User: The target is a Fido domain-containing protein from Polyangiaceae.

Target sequence: MNDDLRWAFVEVGDVLHLHETAIRDYGGKESSVPKAGCVEGSIGNAVTASMYVAEDGEPDLLVAVAYLLVYLAKNHCFVDGNKRVAWSALVRVLDANGIRIIATQKEAATLVNDVASGTVDARGVLNWLSAPNRITAAPGWADDA

Starting minibinder: MSSRRSSSGITEELRERFEELLEQFRERGSKGLALQIKLIIYRLIDEDDPDLAREFYEELAQIADENGNERVRDFVKDRPSSWEKLFR

Folding the sequences together gives this model.
């Protein structure tokens, strides 16, 4: 959310762009203004949740991105496309940090549907990410090591 | 398989994955490898084995300190201060 974080995250503009792209690609209603404050709140609450869990420690990217997926999938910021935006935001955050997700469209849809229905919470998202071969370092994104 | 090994399936799989990833991390530490290892650690907490999770984290942190790459080391240290509360 701010320059004090040790990892990249999304800003409101990123989420709005992902929503525009999702609507264009899947033929939903035209890109509309989200509910006032909803996208900002979803992003802020995800960062805040990672800080609250950290207590005296440092916020963890994995916790923040798991909550981001949950909040965007459930908060209904847009008339249409909320689940697609939530998934795309998770992918975008991990990609901005050099991490690729390996999942089929069916696997991703199942996760996001389960998150949106409340069947899977942030813990479940972390468990899903932990599956063998689910995430990997992106080529050319490894630190200078 | 004999009953003397009845409880170890997922934890043993996670340990094997941890050891493989940690060896790669020792050779060339990266944020991606650190994240994959941290996900195993969080999964162990969810499997109700916080002691093993702490052992794995300490091994990861020690190697990150030895490698001298400050960006990766800082990334490893981004963790909840209360491992037991992560999944309350």
């Amino acid at each position: 959310m701010n320059d004090d974080l040790r990892w990249a995250f999304v800003e409101v503009g990123d989420v709005l762009h992902l929503h525009e792209t999702a609507i264009r690609d899947y033929g939903g209603k035209e890109s509309s203004v989200p509910k006032a404050g909803c996208v900002e709140g979803s992003i802020g609450n995800a960062v805040t949740a990672s800080m609250y869990v950290a207590e005296d420690g440092e916020p963890d990217l994995l916790v923040a991105v798991a909550y981001l997926l949950v909040y965007l999938a459930k908060n209904h910021c847009f008339v249409d496309g909320n689940k697609r935006v939530a998934w795309s935001a998770l992918v975008r955050v991990l990609d901005a940090n050099g991490i690729r997700i390996i999942a089929t469209q069916k696997e991703a849809a199942t996760l996001v549907n389960d998150v949106a229905s409340g069947t899977v919470d942030a813990r479940g998202v972390l468990n899903w990410l932990s599956a063998p071969n689910r995430i990997t370092a992106a080529p050319g994104w490894a630190d200078d090591a | 398989m004999s009953s003397r090994r009845s409880s170890s399936g997922i934890t043993e799989e996670l340990r094997e994955r941890f050891e493989e990833l940690l060896e790669q991390f020792r050779e060339r530490g990266s944020k991606g490898l650190a994240l994959q290892i941290k996900l195993i650690i969080y999964r162990l907490i969810d499997e109700d084995d916080p002691d093993l999770a702490r052992e794995f984290y300490e091994e990861l942190a020690q190697i990150a300190d030895e490698n001298g790459n400050e960006r990766v080391r800082d990334f490893v240290k981004d963790r909840p201060s209360s491992w037991e509360k992560l999944f309350r």

All structures and effects on binding here are a prediction model's best guesses, not measurements.

Tell me whether L35E/Q36F affects how the binder binds the target.

Advisor: It seems to: predicted binding weakens. On the binder's second helix, Leu35 nestles against target Leu62, Ile99 and Ile135, and Gln36 also meets that isoleucine. The variant cannot be placed reliably. A charge in this greasy patch is a plausible cause, though the bulky phenylalanine may contribute.

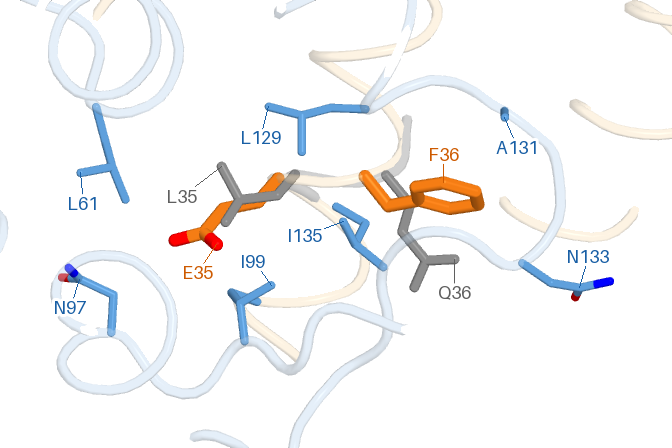
L35E/Q36F overlaid on the earlier pose, with old side chains gray, new ones orange, and target residues including Ile99 and Ile135 blue. The close-ups each come from a single predicted structure, whose polar contacts are dashed; the description keeps to bonds found in a majority of the models.

User: Tell me what L39R/R43N does to affinity.

Advisor: It is predicted to lower it. In helix 2, binder Leu39 lies against target Leu62, Leu126, Leu129 and Ser130, while binder Arg43 only grazes the surface. No dependable pose emerges, perhaps because arginine suits that leucine cluster poorly.

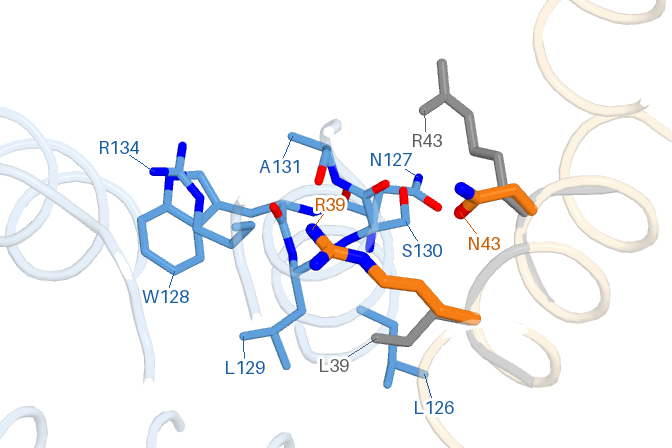
L39R/R43N overlaid on the earlier pose, near target Leu126, Asn127, Leu129 and Ser130.

User: How does K31N/F87R stack up against the running best?

Advisor: Behind it, by prediction. The binder gives up Lys31's salt bridge to target Asp143 and, in helix 5, Phe87's packing against target Arg123 and Leu126. The variant's placement is uncertain, and either loss could matter.

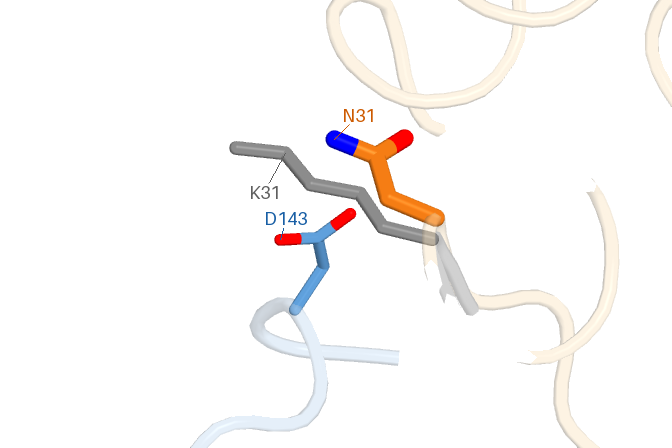
K31N overlaid on the earlier pose, beside target Asp143.

User: What happens to binding when the binder carries R17K?

Advisor: Predicted binding deteriorates. Binder Arg17, in helix 1, hydrogen-bonds to the backbone of target Ser130 and rests on Pro132. Lysine keeps the charge but yields no clear pose, suggesting that arginine's reach or bonding geometry matters.

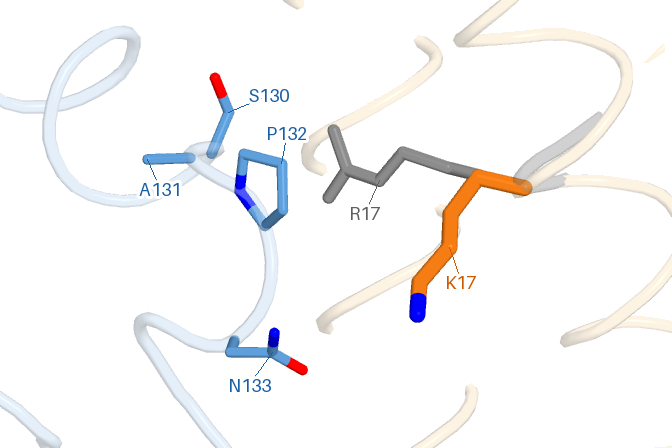
R17K overlaid on the earlier pose, near target Ser130 and Pro132.

User: Does K38E/K85E affect binding?

Advisor: It seems to: modelled binding weakens. Binder Lys38 in helix 2 and Lys85 in helix 5 form salt bridges with target Asp60 and Glu55, respectively. Glutamates would presumably repel this acidic loop, though there is no trustworthy pose to inspect.

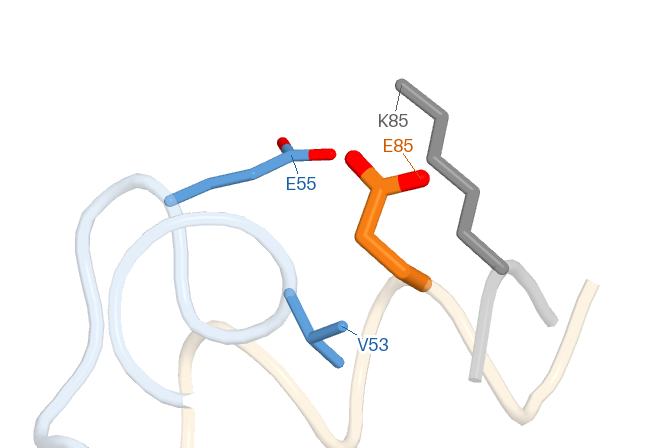
K85E overlaid on the earlier pose, near target Val53 and Glu55.

User: What does E13D do to affinity?

Advisor: It leaves predicted affinity about unchanged. Neither acid at this helix 1 position makes lasting contact with the target. The starting design remains the running best.

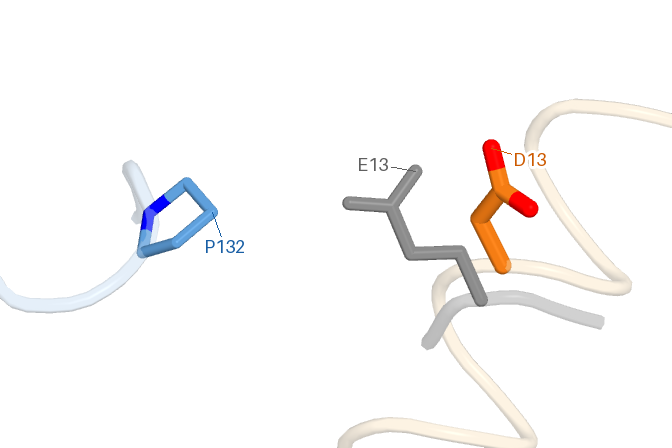
E13D, shown with target Pro132.

User: How does D78V compare with the running best?

Advisor: Far ahead in predicted binding, and it becomes the running best. Binder loop residue Asp78 forms a salt bridge with target Arg6, whereas valine merely brushes target Ala54. Elsewhere, binder Leu35 gains contact with target Leu61, and binder Leu86 with target Val53, although some contacts go, including the salt bridge to target Glu55. Valine's own contact hardly explains the gain. Removing a negative charge near the target's acidic loop may let the binder settle better.

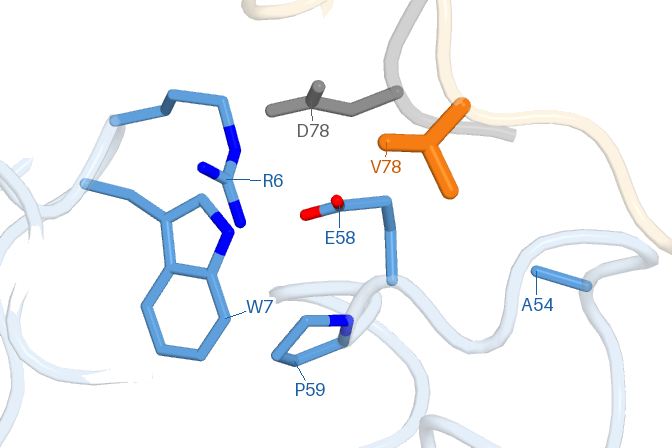
D78V, with target Arg6, Ala54 and Glu58.

User: What happens with G32P/D74R?

Advisor: Predicted binding improves, and both mutations carry forward. In helix 2, binder Gly32 scarcely reaches the target, while proline fits against target Gly98, Ala137 and Trp141. In helix 4, binder Arg74 touches target Arg6 as the aspartate does, but brings like charges together. The proline's added surface looks the likelier benefit, though neither mutation is tested alone.

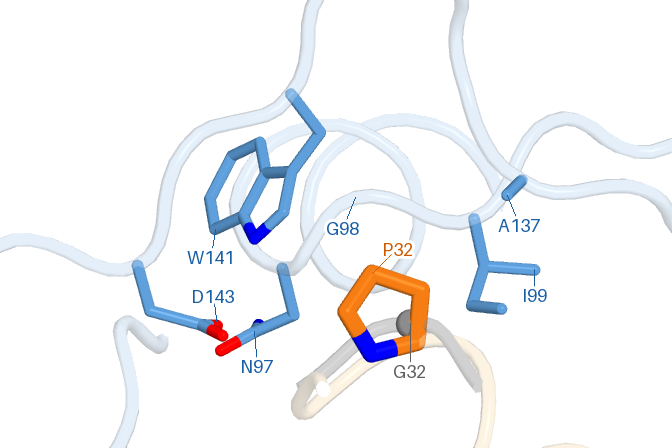
G32P, with target Gly98, Ala137 and Trp141.

User: Tell me whether D46H/R71S affects binding.

Advisor: It seems to: predicted binding weakens sharply. Binder Asp46, in helix 2, makes a salt bridge to target Arg123 and a hydrogen bond to Asn127. Binder Arg71, in helix 4, only skims target Asp144. The variant has no settled pose, plausibly because histidine cannot replace the acid's charge pairing.

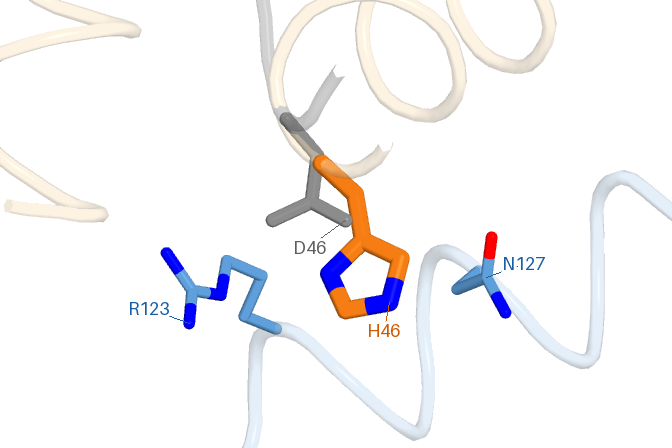
D46H, with target Arg123 and Asn127.

User: Tell me what R43Y/V78K does to affinity.

Advisor: It lowers predicted affinity greatly. Binder Arg43 hydrogen-bonds to target Ser130 in the running best, and binder Val78 sits lightly by target Val53, Ala54 and Asp60. With the variant's position unresolved, the contacts cannot show which replacement hurts.

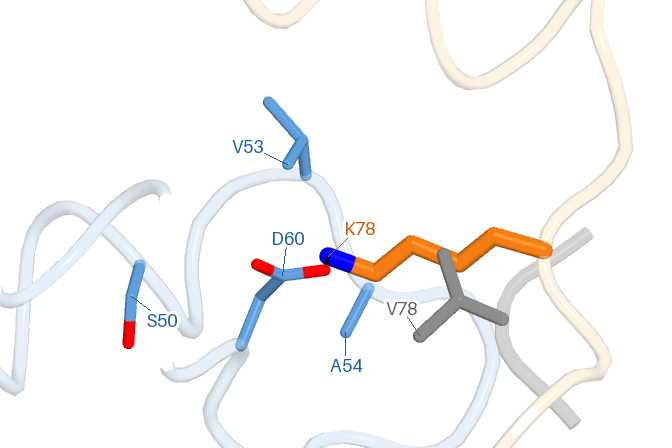
V78K, with target Val53, Ala54 and Asp60.

User: How does R17K/L39Q stack up?

Advisor: Far behind the running best in the predictions, with no reliable pose. R17K, already unfavorable alone, replaces the arginine that bonds to target Ser130's backbone. L39Q probably adds to the damage by offering a polar amide to target Leu62, Leu129 and Ile135.

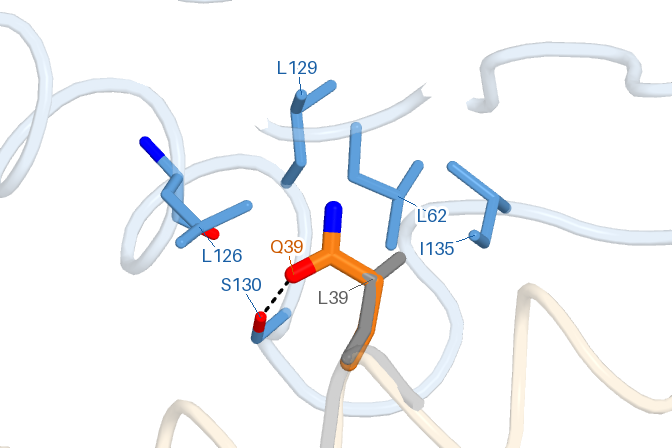
L39Q, with target Leu62, Leu129 and Ile135.

User: What happens when the binder carries S81P?

Advisor: Predicted binding stays about level. Binder loop residue Ser81 has no consistent partner in the running best. Proline reaches target Val53 and binder Val78 picks up target Glu58, but binder Lys31 leaves target Trp141. These shifts may cancel, and the mutation is not kept.

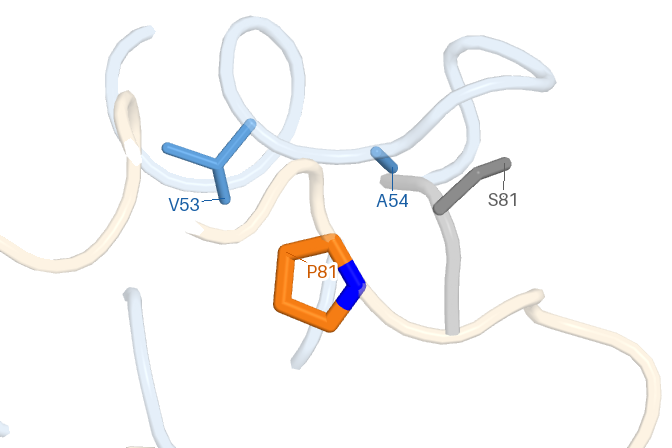
S81P near target Val53 and Ala54, with the old binder overlaid on the new pose.

User: Does L35V/R43I affect binding?

Advisor: It seems to: computed binding is much weaker. The shorter binder Val35 retains target Leu62 and Ile99 but misses Leu61. Binder Ile43 touches target Ser130 without arginine's hydrogen bond. Packing against target Trp7 and Trp141 also disappears. Both reduced reach and lost hydrogen bonding could contribute.

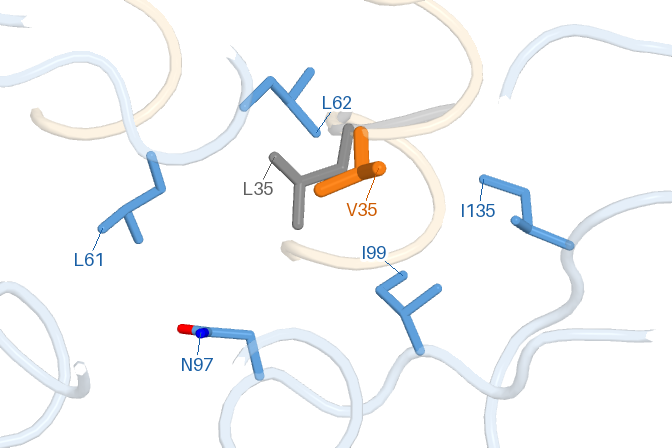
L35V, with target Leu61, Leu62 and Ile99.

User: What does S82N do to affinity?

Advisor: It leaves it roughly unchanged in the model, and is not kept. Binder loop residue Ser82 touches target Val53 and hydrogen-bonds to its backbone, while asparagine only grazes that area. That bond appears dispensable.

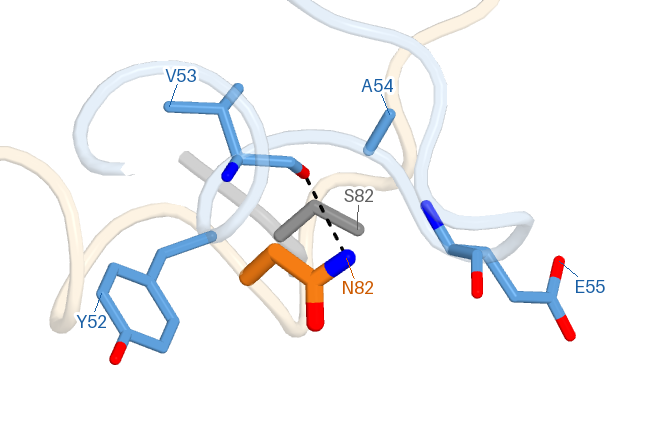
S82N, with target Tyr52, Val53 and Glu55.

User: How does L39I/L86W compare with the running best?

Advisor: Ahead of it on predicted binding, so both mutations carry forward. Binder Ile39 holds on to target Leu62, Leu129 and Ser130 while releasing Ile135. In helix 5, binder Trp86 keeps target Val53 and trades Val63 for Leu126. Elsewhere, binder Gln36 and Arg43 gain packing, and binder Arg79 forms a backbone hydrogen bond with target Glu55, while binder Arg74 leaves target Arg6. The new pair may fit the hydrophobic surface better, but their shares cannot be separated.

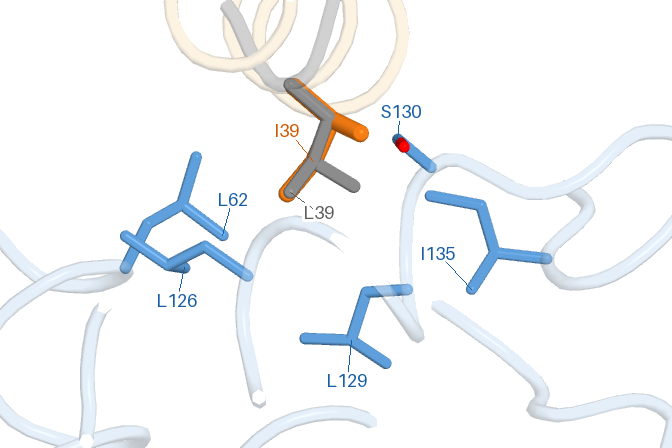
L39I, with target Leu62, Leu129 and Ser130.

User: What happens with Q36I/R43G?

Advisor: Predicted binding deteriorates badly. Binder Ile36 adds target Ile99 and Ala137 to the glutamine's contacts, but binder Gly43 loses the hydrogen bond to target Ser130 and most contact there and at Asn127. Binder Asp46 also loses packing against target Arg123. Losing arginine, with glycine perhaps loosening the helix, may outweigh the added contacts.

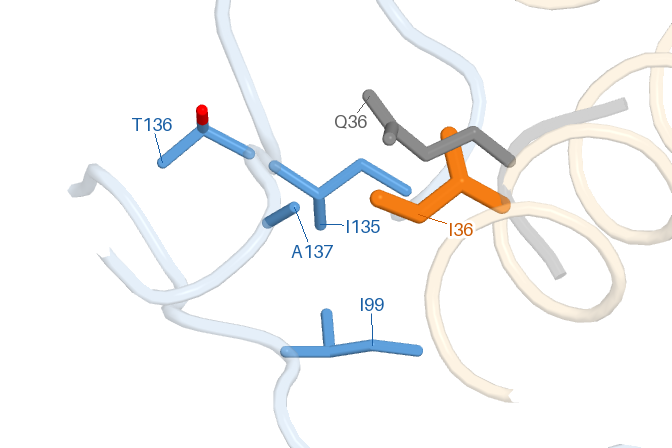
Q36I, with target Ile99, Ile135, Thr136 and Ala137.

User: Tell me whether D46E/P80I affects binding.

Advisor: It seems to: modelled binding falls steeply. Binder Glu46 keeps the salt bridge to target Arg123 but loses Asn127. Binder Pro80 lightly touches the target around Ala54, whereas isoleucine finds no steady partner. The longer acid may fit poorly, or the binder's loop may need proline's stiffness.

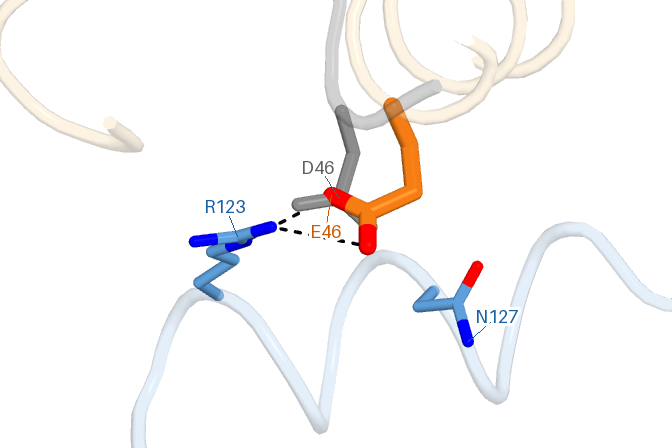
D46E, with target Arg123 and Asn127.

User: Tell me what I39T does to affinity.

Advisor: It is predicted to lower it greatly. Binder Thr39 still meets target Leu62 and Ser130 but no longer Leu129, and the binder's loop loses backbone hydrogen bonds to target Val53 and Glu55. This lone mutation suggests that the site needs a larger, fully nonpolar side chain.

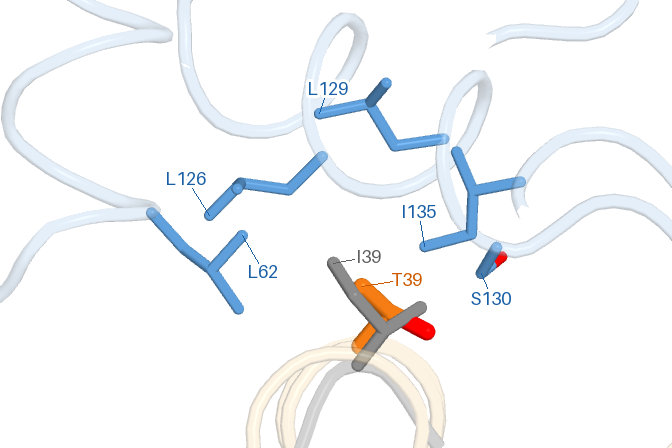
I39T, with target Leu62, Leu129 and Ser130.

User: How does E13I/S81D stack up?

Advisor: Behind the running best, by prediction. Binder position 13 only brushes target Pro132 either way. Binder Ser81 now shares a backbone hydrogen bond with target Val53, and aspartate loses it while placing a negative charge by target Glu55. Repulsion is a reasonable explanation, though binder Arg17 also loses its bond to target Ser130.

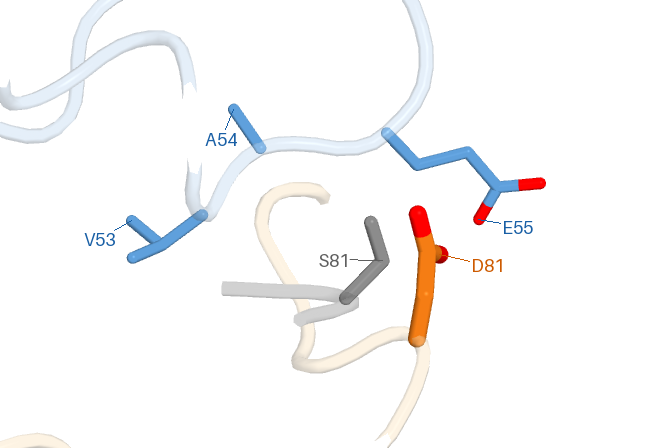
S81D, with target Val53, Ala54 and Glu55.

User: Which design is best overall?

Advisor: The one carrying G32P/L39I/D74R/D78V/L86W. It is predicted to bind far better than the start, with a confidently modelled interface.

Final sequence: MSSRRSSSGITEELRERFEELLEQFRERGSKPLALQIKIIIYRLIDEDDPDLAREFYEELAQIADENGNERVRRFVKVRPSSWEKWFR

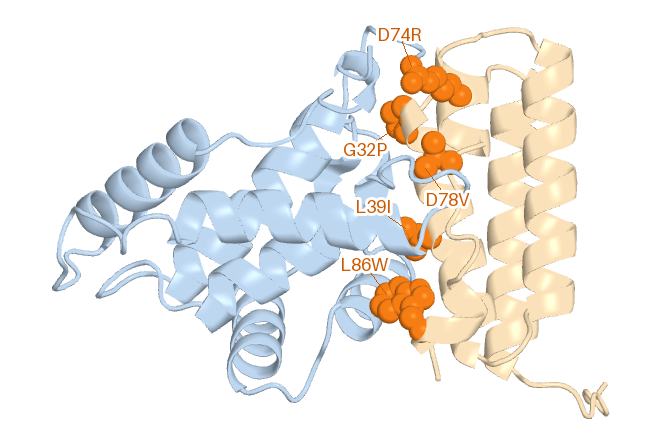
The final complex, with the target pale blue, the binder pale orange and the mutated side chains as orange spheres.

User: What does this target want from a binder?

Advisor: The predictions favor a helix that lays nonpolar side chains on target Leu61, Leu62, Ile99 and Leu129, with leucine at binder position 35 and isoleucine or leucine at 39. Binder Pro32 and Trp86 extend the packing to target Trp141 and Leu126, respectively, though each arrives with another mutation.

Around that core, they favor specific polar partners: binder Arg17 and Arg43 for target Ser130, binder Asp46 for target Arg123 and Asn127, and binder Lys38 for target Asp60. Of these, only Arg17 is tested alone. Beside the target's acidic loop, valine does far better than aspartate at binder position 78. In the final model, binder Arg79 and Ser81 bond to the target's backbone there, and binder Arg74 pairs with target Asp4 and Glu58.

The predictions argue against smaller, polar or charged residues at binder positions 35 and 39, against replacing those polar partners even with similar residues, and against acids facing the target's stretch from Glu55 to Asp60.